User: The target is the quinol monooxygenase YgiN from Mucilaginibacter.

Target sequence: MNSKIKLIANIDILPGFEEEVKNAMVAMAMETRKETGCELFLVNTREDSPQMIVNYEVYQNQEAFELHKTYAYAATFFDYVKGKIKDDKIEVVYLTGLSS

Starting antibody Fv, numbered sequentially along each chain: VH: EVQLQQSGPELVQPGASVKISCKTSGYLFTYFATHWVKQSHGKSLEWIGGIVPVIDKISYKQSFKDKATLTVDKSSSTAYMELNSLTSEDSAVYYCATQTFDYWGQGTLVTVSA VL: DILLTQSPAILSVSPGERVSFSCRASQSVRNVLHWFQQRINGSPRLLIEYASNLASGIPSRFSGSGSGTDFTLTINSVESEDIADYYCQQSKGYTATFGSGTKLEIK

The predicted pose of the binder on its target:
Amino acid sequence: MNSKIKLIANIDILPGFEEEVKNAMVAMAMETRKETGCELFLVNTREDSPQMIVNYEVYQNQEAFELHKTYAYAATFFDYVKGKIKDDKIEVVYLTGLSS
Amino acid sequence: EVQLQQSGPELVQPGASVKISCKTSGYLFTYFATHWVKQSHGKSLEWIGGIVPVIDKISYKQSFKDKATLTVDKSSSTAYMELNSLTSEDSAVYYCATQTFDYWGQGTLVTVSA
Amino acid sequence: DILLTQSPAILSVSPGERVSFSCRASQSVRNVLHWFQQRINGSPRLLIEYASNLASGIPSRFSGSGSGTDFTLTINSVESEDIADYYCQQSKGYTATFGSGTKLEIK
Repeated sequence: MNSKIKLIANIDILPGFEEEVKNAMVAMAMETRKETGCELFLVNTREDSPQMIVNYEVYQNQEAFELHKTYAYAATFFDYVKGKIKDDKIEVVYLTGLSS
Repeated sequence: EVQLQQSGPELVQPGASVKISCKTSGYLFTYFATHWVKQSHGKSLEWIGGIVPVIDKISYKQSFKDKATLTVDKSSSTAYMELNSLTSEDSAVYYCATQTFDYWGQGTLVTVSA
Repeated sequence: DILLTQSPAILSVSPGERVSFSCRASQSVRNVLHWFQQRINGSPRLLIEYASNLASGIPSRFSGSGSGTDFTLTINSVESEDIADYYCQQSKGYTATFGSGTKLEIK
């Protein structure tokens, strides 16, 4: 039985690029929600740090998450945000579910 | 509603060039790829290439690298494909399509006369 | 380059029969394989995405299966409106490839 992959993705947007990166993330999310292996893809910013995007994402398994990263719209997001986010890095924090 | 409207049929002489347009609406044109597909009469679909405007990414099937040139006009949400050095082998219907191929243009007939 | 081989080239069946279309990839495409219908004089229409997901507005008699290199499109009970050419297609990164196609004829 494969465990679901639950994660938080954090993106710290550099000054001057907030609208560009947010718009790109919303566009990417629209396609991601259509993936069979994507169960949830919620895009948010922190209220106390509006330049920080925080996604909550759930995938059926590790293979589904790896496949997500290979689609053109996901690759396009990564290429587009280079130089526009801190350290060119999307921080992924894996989560363990506490409720059933 | 997503729509892709292609330019009308072209009758051209061998050796000439032709430029086909694909005007789009109803989606974020600049973020997503526009693909081009060739179909000779009675034959299968053949992917030519695709262009992603926001990152200036253009990809071609190797056999079309010297035949087709893909461009966009972001302000009009219009994609273009130019075919050069036309021969009878280029006579076909040409389609544009969205990134996931869920929407297609109506097709543009190109006829290369003898 | 990934090559998609469809077989057979022509399927001829009676209305109401179950029919299956085969598509084989030269290397694994995982589940990133899609199916299209093209009726005479029409643009291609997406039927199945990601091997098994029915596209919007497509009748439930259509289904898809497979992963890796071997994929199948199935029509459980063929109707006269299903007379068309059927193509498989894969996308990898920014590129795409179509299969050679299978023509469905109804007796």

Expert: All structures and binding outcomes here come from computation, and none has been measured.

User: With H: and L: marking the antibody's heavy and light chains, and target residues unprefixed, what does H:Y31D + L:R30T do?

Expert: Predicted affinity falls. CDR-H1 trades an aromatic ring for an acid, and CDR-L1 loses a positive charge. Neither this variant nor the starting antibody is placed reliably on the target, so contacts cannot explain the difference. The starting antibody remains the template, the best design so far, on which mutations are made.

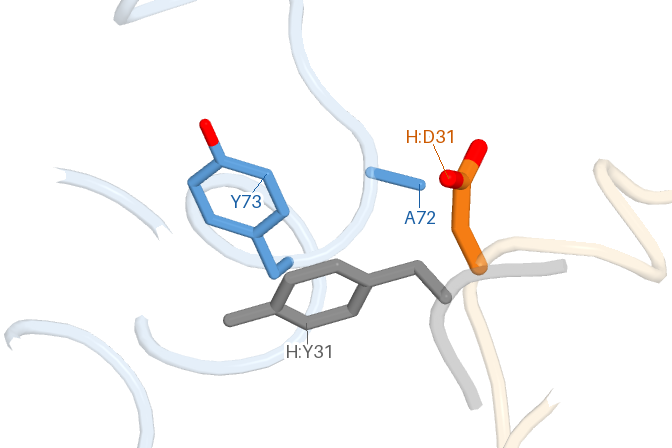
H:Y31D near target A72 and Y73, with the old binder laid onto the new pose, the old side chain gray, the new one orange and target residues blue. In every panel, a dashed line is a polar contact in that particular model; the text follows the consensus of the predictions, so the two can differ.

User: What about H:L28I + H:D102L + L:G93L?

Expert: This variant is predicted to bind worse. It reshapes a CDR-H1 side chain and puts leucines in place of a CDR-H3 acid and a flexible CDR-L3 glycine. The added hydrophobic surface brings no settled binding mode.

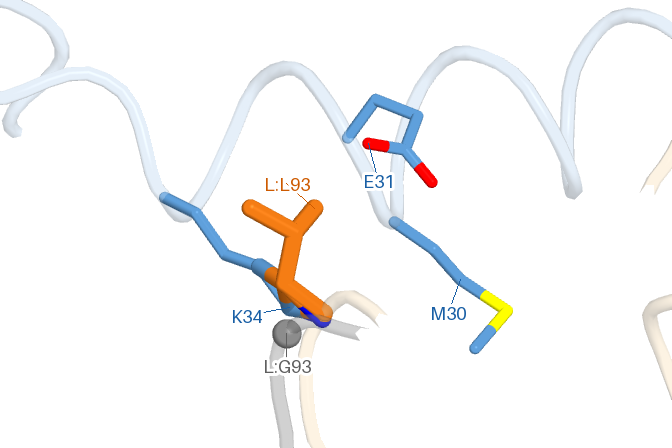
L:G93L near target M30, E31 and K34, with the old binder laid onto the new pose.

User: And H:F32Y?

Expert: It is inferior by the score. The CDR-H1 ring gains a hydroxyl, but with the antibody's placement uncertain, no partner can be assigned to it.

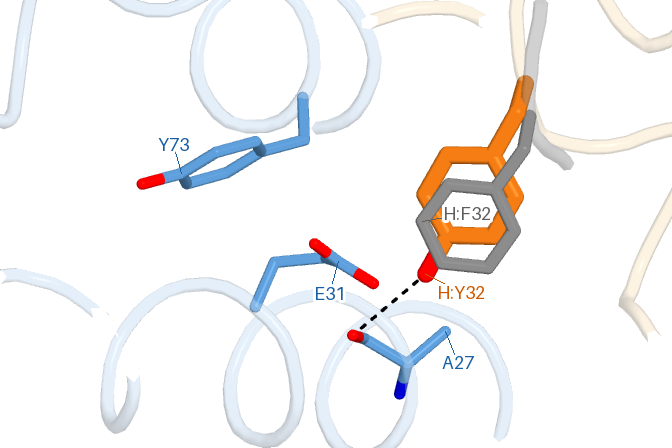
H:F32Y with target A27, E31 and Y73.

User: How does H:F32I + L:V32I fare?

Expert: The modelled interaction gets weaker. CDR-H1 loses a ring and CDR-L1 gains a little bulk, while the binding geometry stays unresolved.

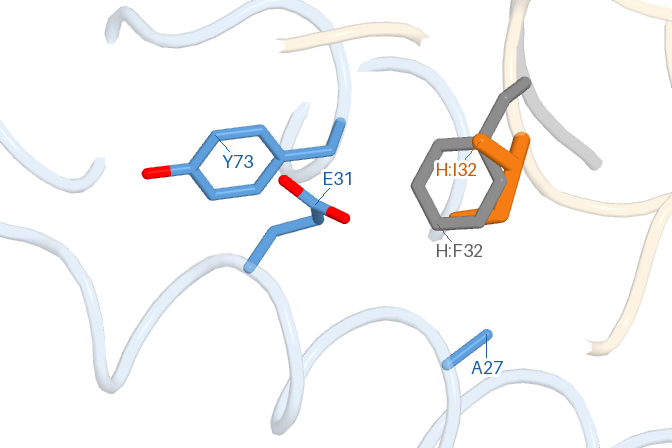
H:F32I with target A27, E31 and Y73.

User: What happens with H:Y31K + L:Y50H?

Expert: Predicted affinity drops. Tyrosines in CDR-H1 and CDR-L2 give way to more polar side chains, and there is no dependable structure to show which matters.

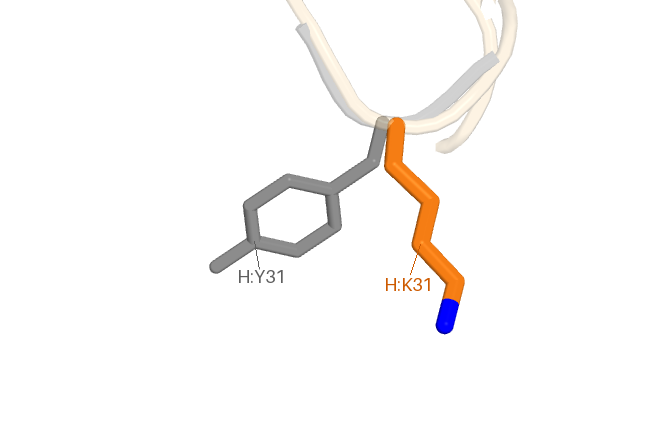
H:Y31K, with the old binder laid onto the new pose and no target residue close enough to draw.

User: And H:V54E?

Expert: It is predicted to bind worse. A small hydrophobic residue in CDR-H2 becomes a longer, charged one, whose surroundings in the complex are uncertain.

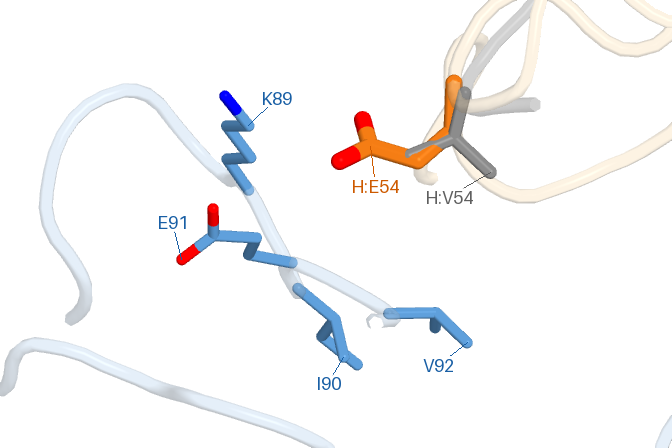
H:V54E near target K89, I90, E91 and V92, with the old binder laid onto the new pose.

User: What does L:N53E do?

Expert: The variant is inferior by the score. Replacing a neutral amide with an acid in CDR-L2 leaves the antibody without a clear docking position.

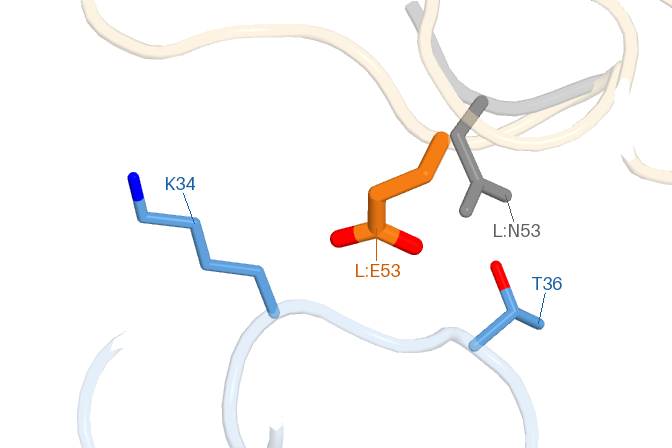
L:N53E with target K34 and T36.

User: How about H:I55M + L:Y50L?

Expert: The modelled interaction weakens. CDR-H2 gets a more flexible side chain and CDR-L2 loses an aromatic one, again with no trustworthy contacts to interpret.

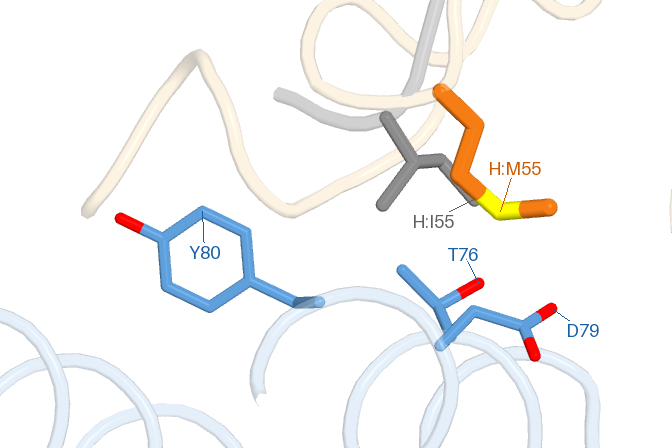
H:I55M with target T76, D79 and Y80.

User: And H:Y31V?

Expert: Predicted affinity falls. Valine is much smaller than this CDR-H1 tyrosine and lacks its hydroxyl, but the complex is too uncertain to supply a reason.

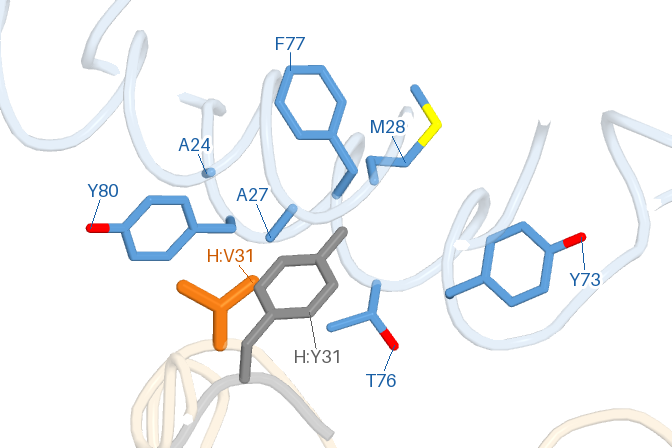
H:Y31V with target residues including A24, A27, Y73 and Y80.

User: What comes of H:T30K + L:E49L?

Expert: It is predicted to bind far better and becomes the template. The antibody now takes a well-defined position, with framework residue L:L49 against target K34, while H:K30 in CDR-H1 makes no consistent contact. Leucine may suit the hydrocarbon stretch of K34, and removing glutamate may avoid the cost of burying a charge. That is an inference, and neither mutation is tested alone.

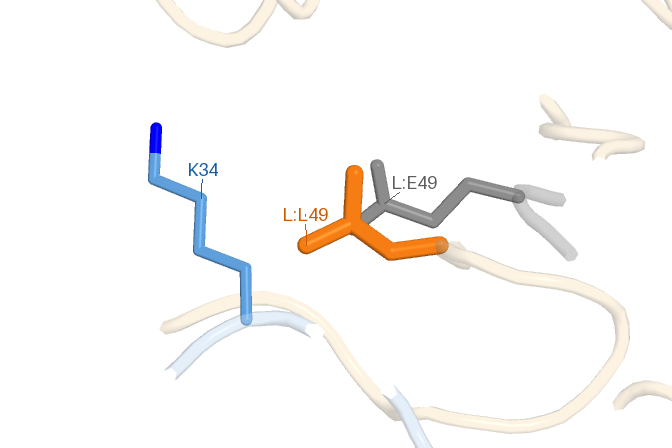
L:E49L with target K34.

User: What about H:Y31G + L:R30G + L:Y94I?

Expert: Predicted affinity falls sharply. In the template, H:Y31 rests against target N23, A24, A27 and Y80, and L:R30 against L67. L:Y94 in CDR-L3 touches A72 and hydrogen-bonds to the side chain and backbone of T76. The variant loses its defined placement, plausibly because glycines cannot supply that packing and isoleucine's side chain cannot make those bonds. The blame cannot be divided among the three.

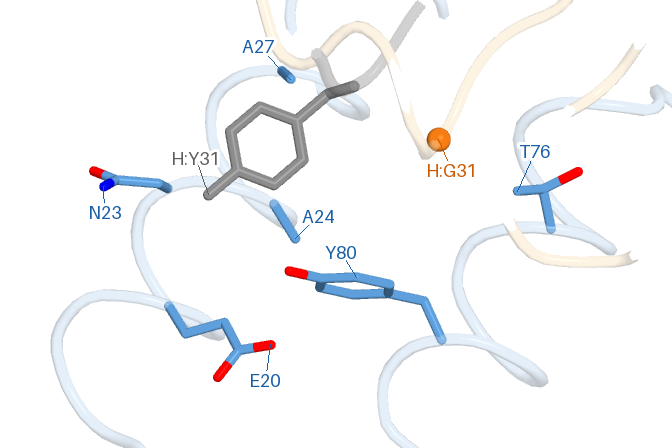
H:Y31G with target residues including N23, A24, A27 and Y80.

User: And H:Y31Q alone?

Expert: It is predicted to bind worse. Glutamine still reaches target A24 and A27 but loses N23 and Y80, and elsewhere H:Q99 loses its contact with E31. This suggests that a broad ring covers the patch better than a narrow, flexible amide.

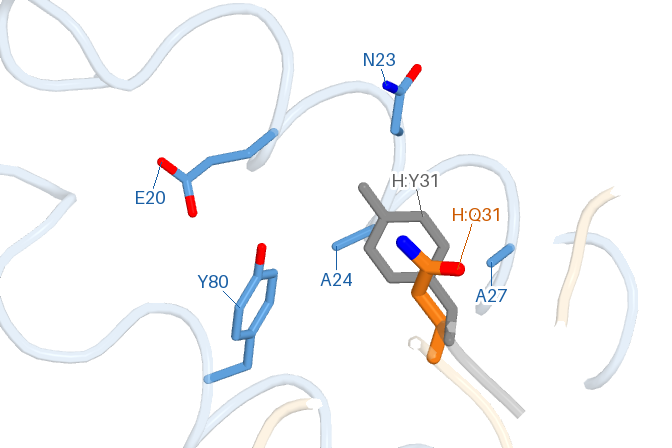
H:Y31Q with target E20, N23, A24, A27 and Y80.

User: How does H:Y31R + L:R30L + L:Y94F do?

Expert: The modelled interaction gets much weaker, and the antibody's position becomes uncertain again. Arginine brings a charge to the position facing target A24, A27 and Y80, leucine shortens the side chain that meets L67, and phenylalanine lacks the hydroxyl for bonding to T76. Any of these could contribute. The template is unchanged.

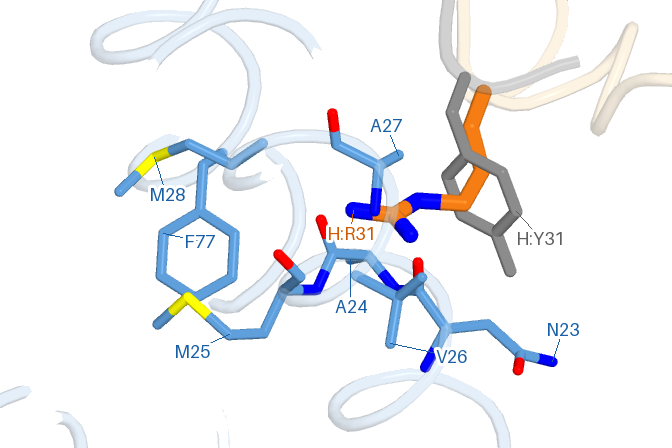
H:Y31R near target residues including N23, A24, A27 and F77, with the variant laid onto the earlier design's pose.

User: What does H:F32Y do on this template?

Expert: Predicted affinity rises, and the mutation is kept. The ring still lies against target A27 and E31, and a new hydrogen bond to the backbone of A27 probably explains the gain. The same mutation is unfavorable in the starting antibody, so the hydroxyl seems to help only when the surrounding interface holds it near a partner.

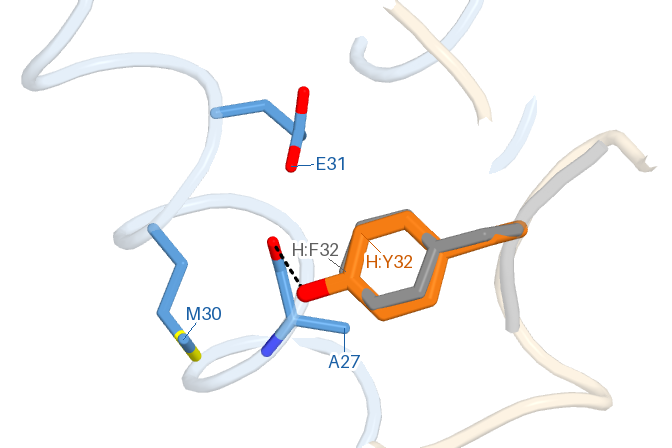
H:F32Y with target A27, M30 and E31.

User: And H:Q99E + L:N53K?

Expert: The pair is superior by the score, and both join the template. L:K53 keeps asparagine's hydrogen bond to the backbone of target K34, adds one to the backbone of R33 and leans against K34. A long, positive side chain may suit the exposed carbonyls at this helix end. H:E99 in CDR-H3 touches E31 and Y73 just as glutamine does, so contacts leave its contribution unclear. The gain comes despite a lost backbone hydrogen bond between L:Y50 and T36.

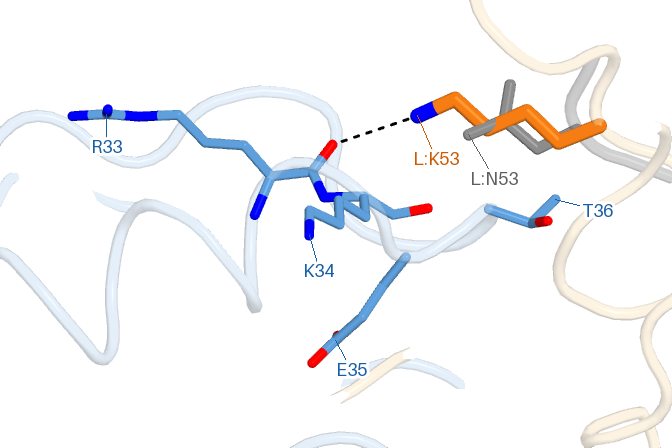
L:N53K with target R33, K34, E35 and T36.

User: What happens with H:Y31F + H:E99P?

Expert: This variant is predicted to bind far worse and is dropped. H:F31 retains tyrosine's packing partners, whereas H:P99 loses target Y73 and only grazes E31. Hydrogen bonds from H:T100 to E31 and from L:Y50 to Y73 also disappear, as does the contact of H:L28 with V26. Proline may distort CDR-H3 and shift its neighbors, although a cost from H:Y31F cannot be excluded.

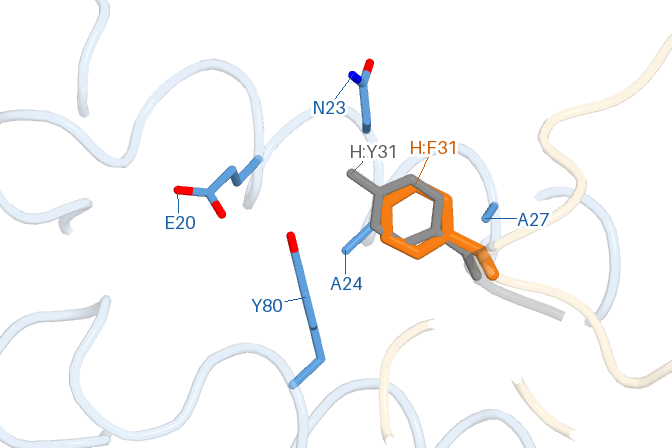
H:Y31F with target E20, N23, A24, A27 and Y80.

User: How about H:T100S + L:R30K + L:S52T?

Expert: The modelled interaction gets stronger, and all three are carried forward. H:S100 in CDR-H3 preserves threonine's hydrogen bonds to target E31 and K34. L:K30 stays against L67 but lacks arginine's hydrogen bond to T70, and L:T52 in CDR-L2 merely brushes T36, as serine does. These contacts do not explain the improvement.

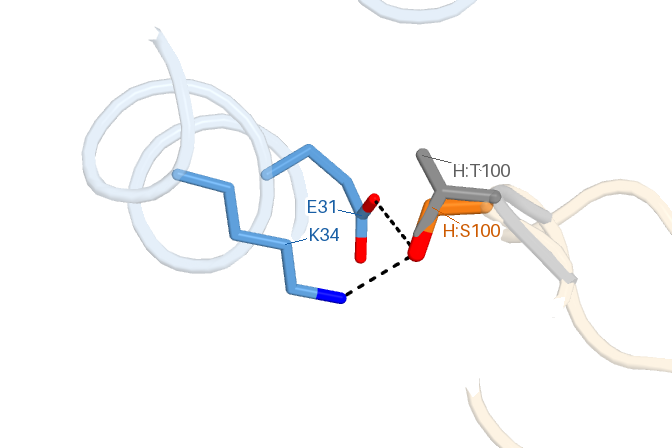
H:T100S with target E31 and K34.

User: Which design is best overall?

Expert: The latest template, carrying H:T30K + H:F32Y + H:Q99E + H:T100S + L:R30K + L:E49L + L:S52T + L:N53K. It is predicted to bind far better than the starting antibody, with a confidently modelled interface.

Its sequence: VH: EVQLQQSGPELVQPGASVKISCKTSGYLFKYYATHWVKQSHGKSLEWIGGIVPVIDKISYKQSFKDKATLTVDKSSSTAYMELNSLTSEDSAVYYCATESFDYWGQGTLVTVSA VL: DILLTQSPAILSVSPGERVSFSCRASQSVKNVLHWFQQRINGSPRLLILYATKLASGIPSRFSGSGSGTDFTLTINSVESEDIADYYCQQSKGYTATFGSGTKLEIK

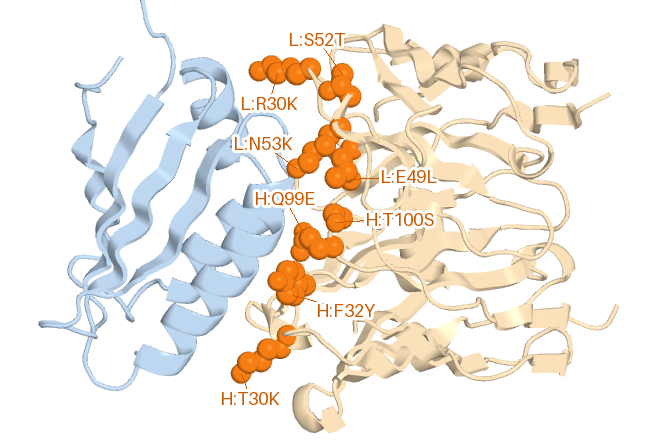
The final complex, with the target pale blue, the binder pale orange and side chains that differ from the start as orange spheres.

User: What does this target want from a binder?

Expert: The predictions favor aromatic and aliphatic side chains against its helices. H:Y31 spans target N23, A24, A27 and Y80, flanked by H:L28 on N23 and V26, and by H:V54 and H:I55 around Y80. Tyrosines H:Y32 and L:Y94 combine packing with hydrogen bonds to A27 and T76, respectively. L:Y50 covers K34 through T36 and shares Y71 with L:V32, while the long side chain of L:K30 meets L67.

Around target E31 through T36, they favor polar partners: a small hydroxyl at H:S100 for E31 and K34, an acid at H:D102 for a salt bridge to K34, L:N31 for T36, and L:K53 for the backbone of R33 and K34. H:E99 lies against E31 and Y73. They also favor keeping H:K30 and L:L49, the pair with which a defined interface first appears, although neither is among the final contacts.

They argue against giving up the ring of H:Y31. Proline in place of H:E99, loss of the L:Y94 hydroxyl and a shorter side chain in place of L:K30 also look risky, though that evidence comes only from combined mutations.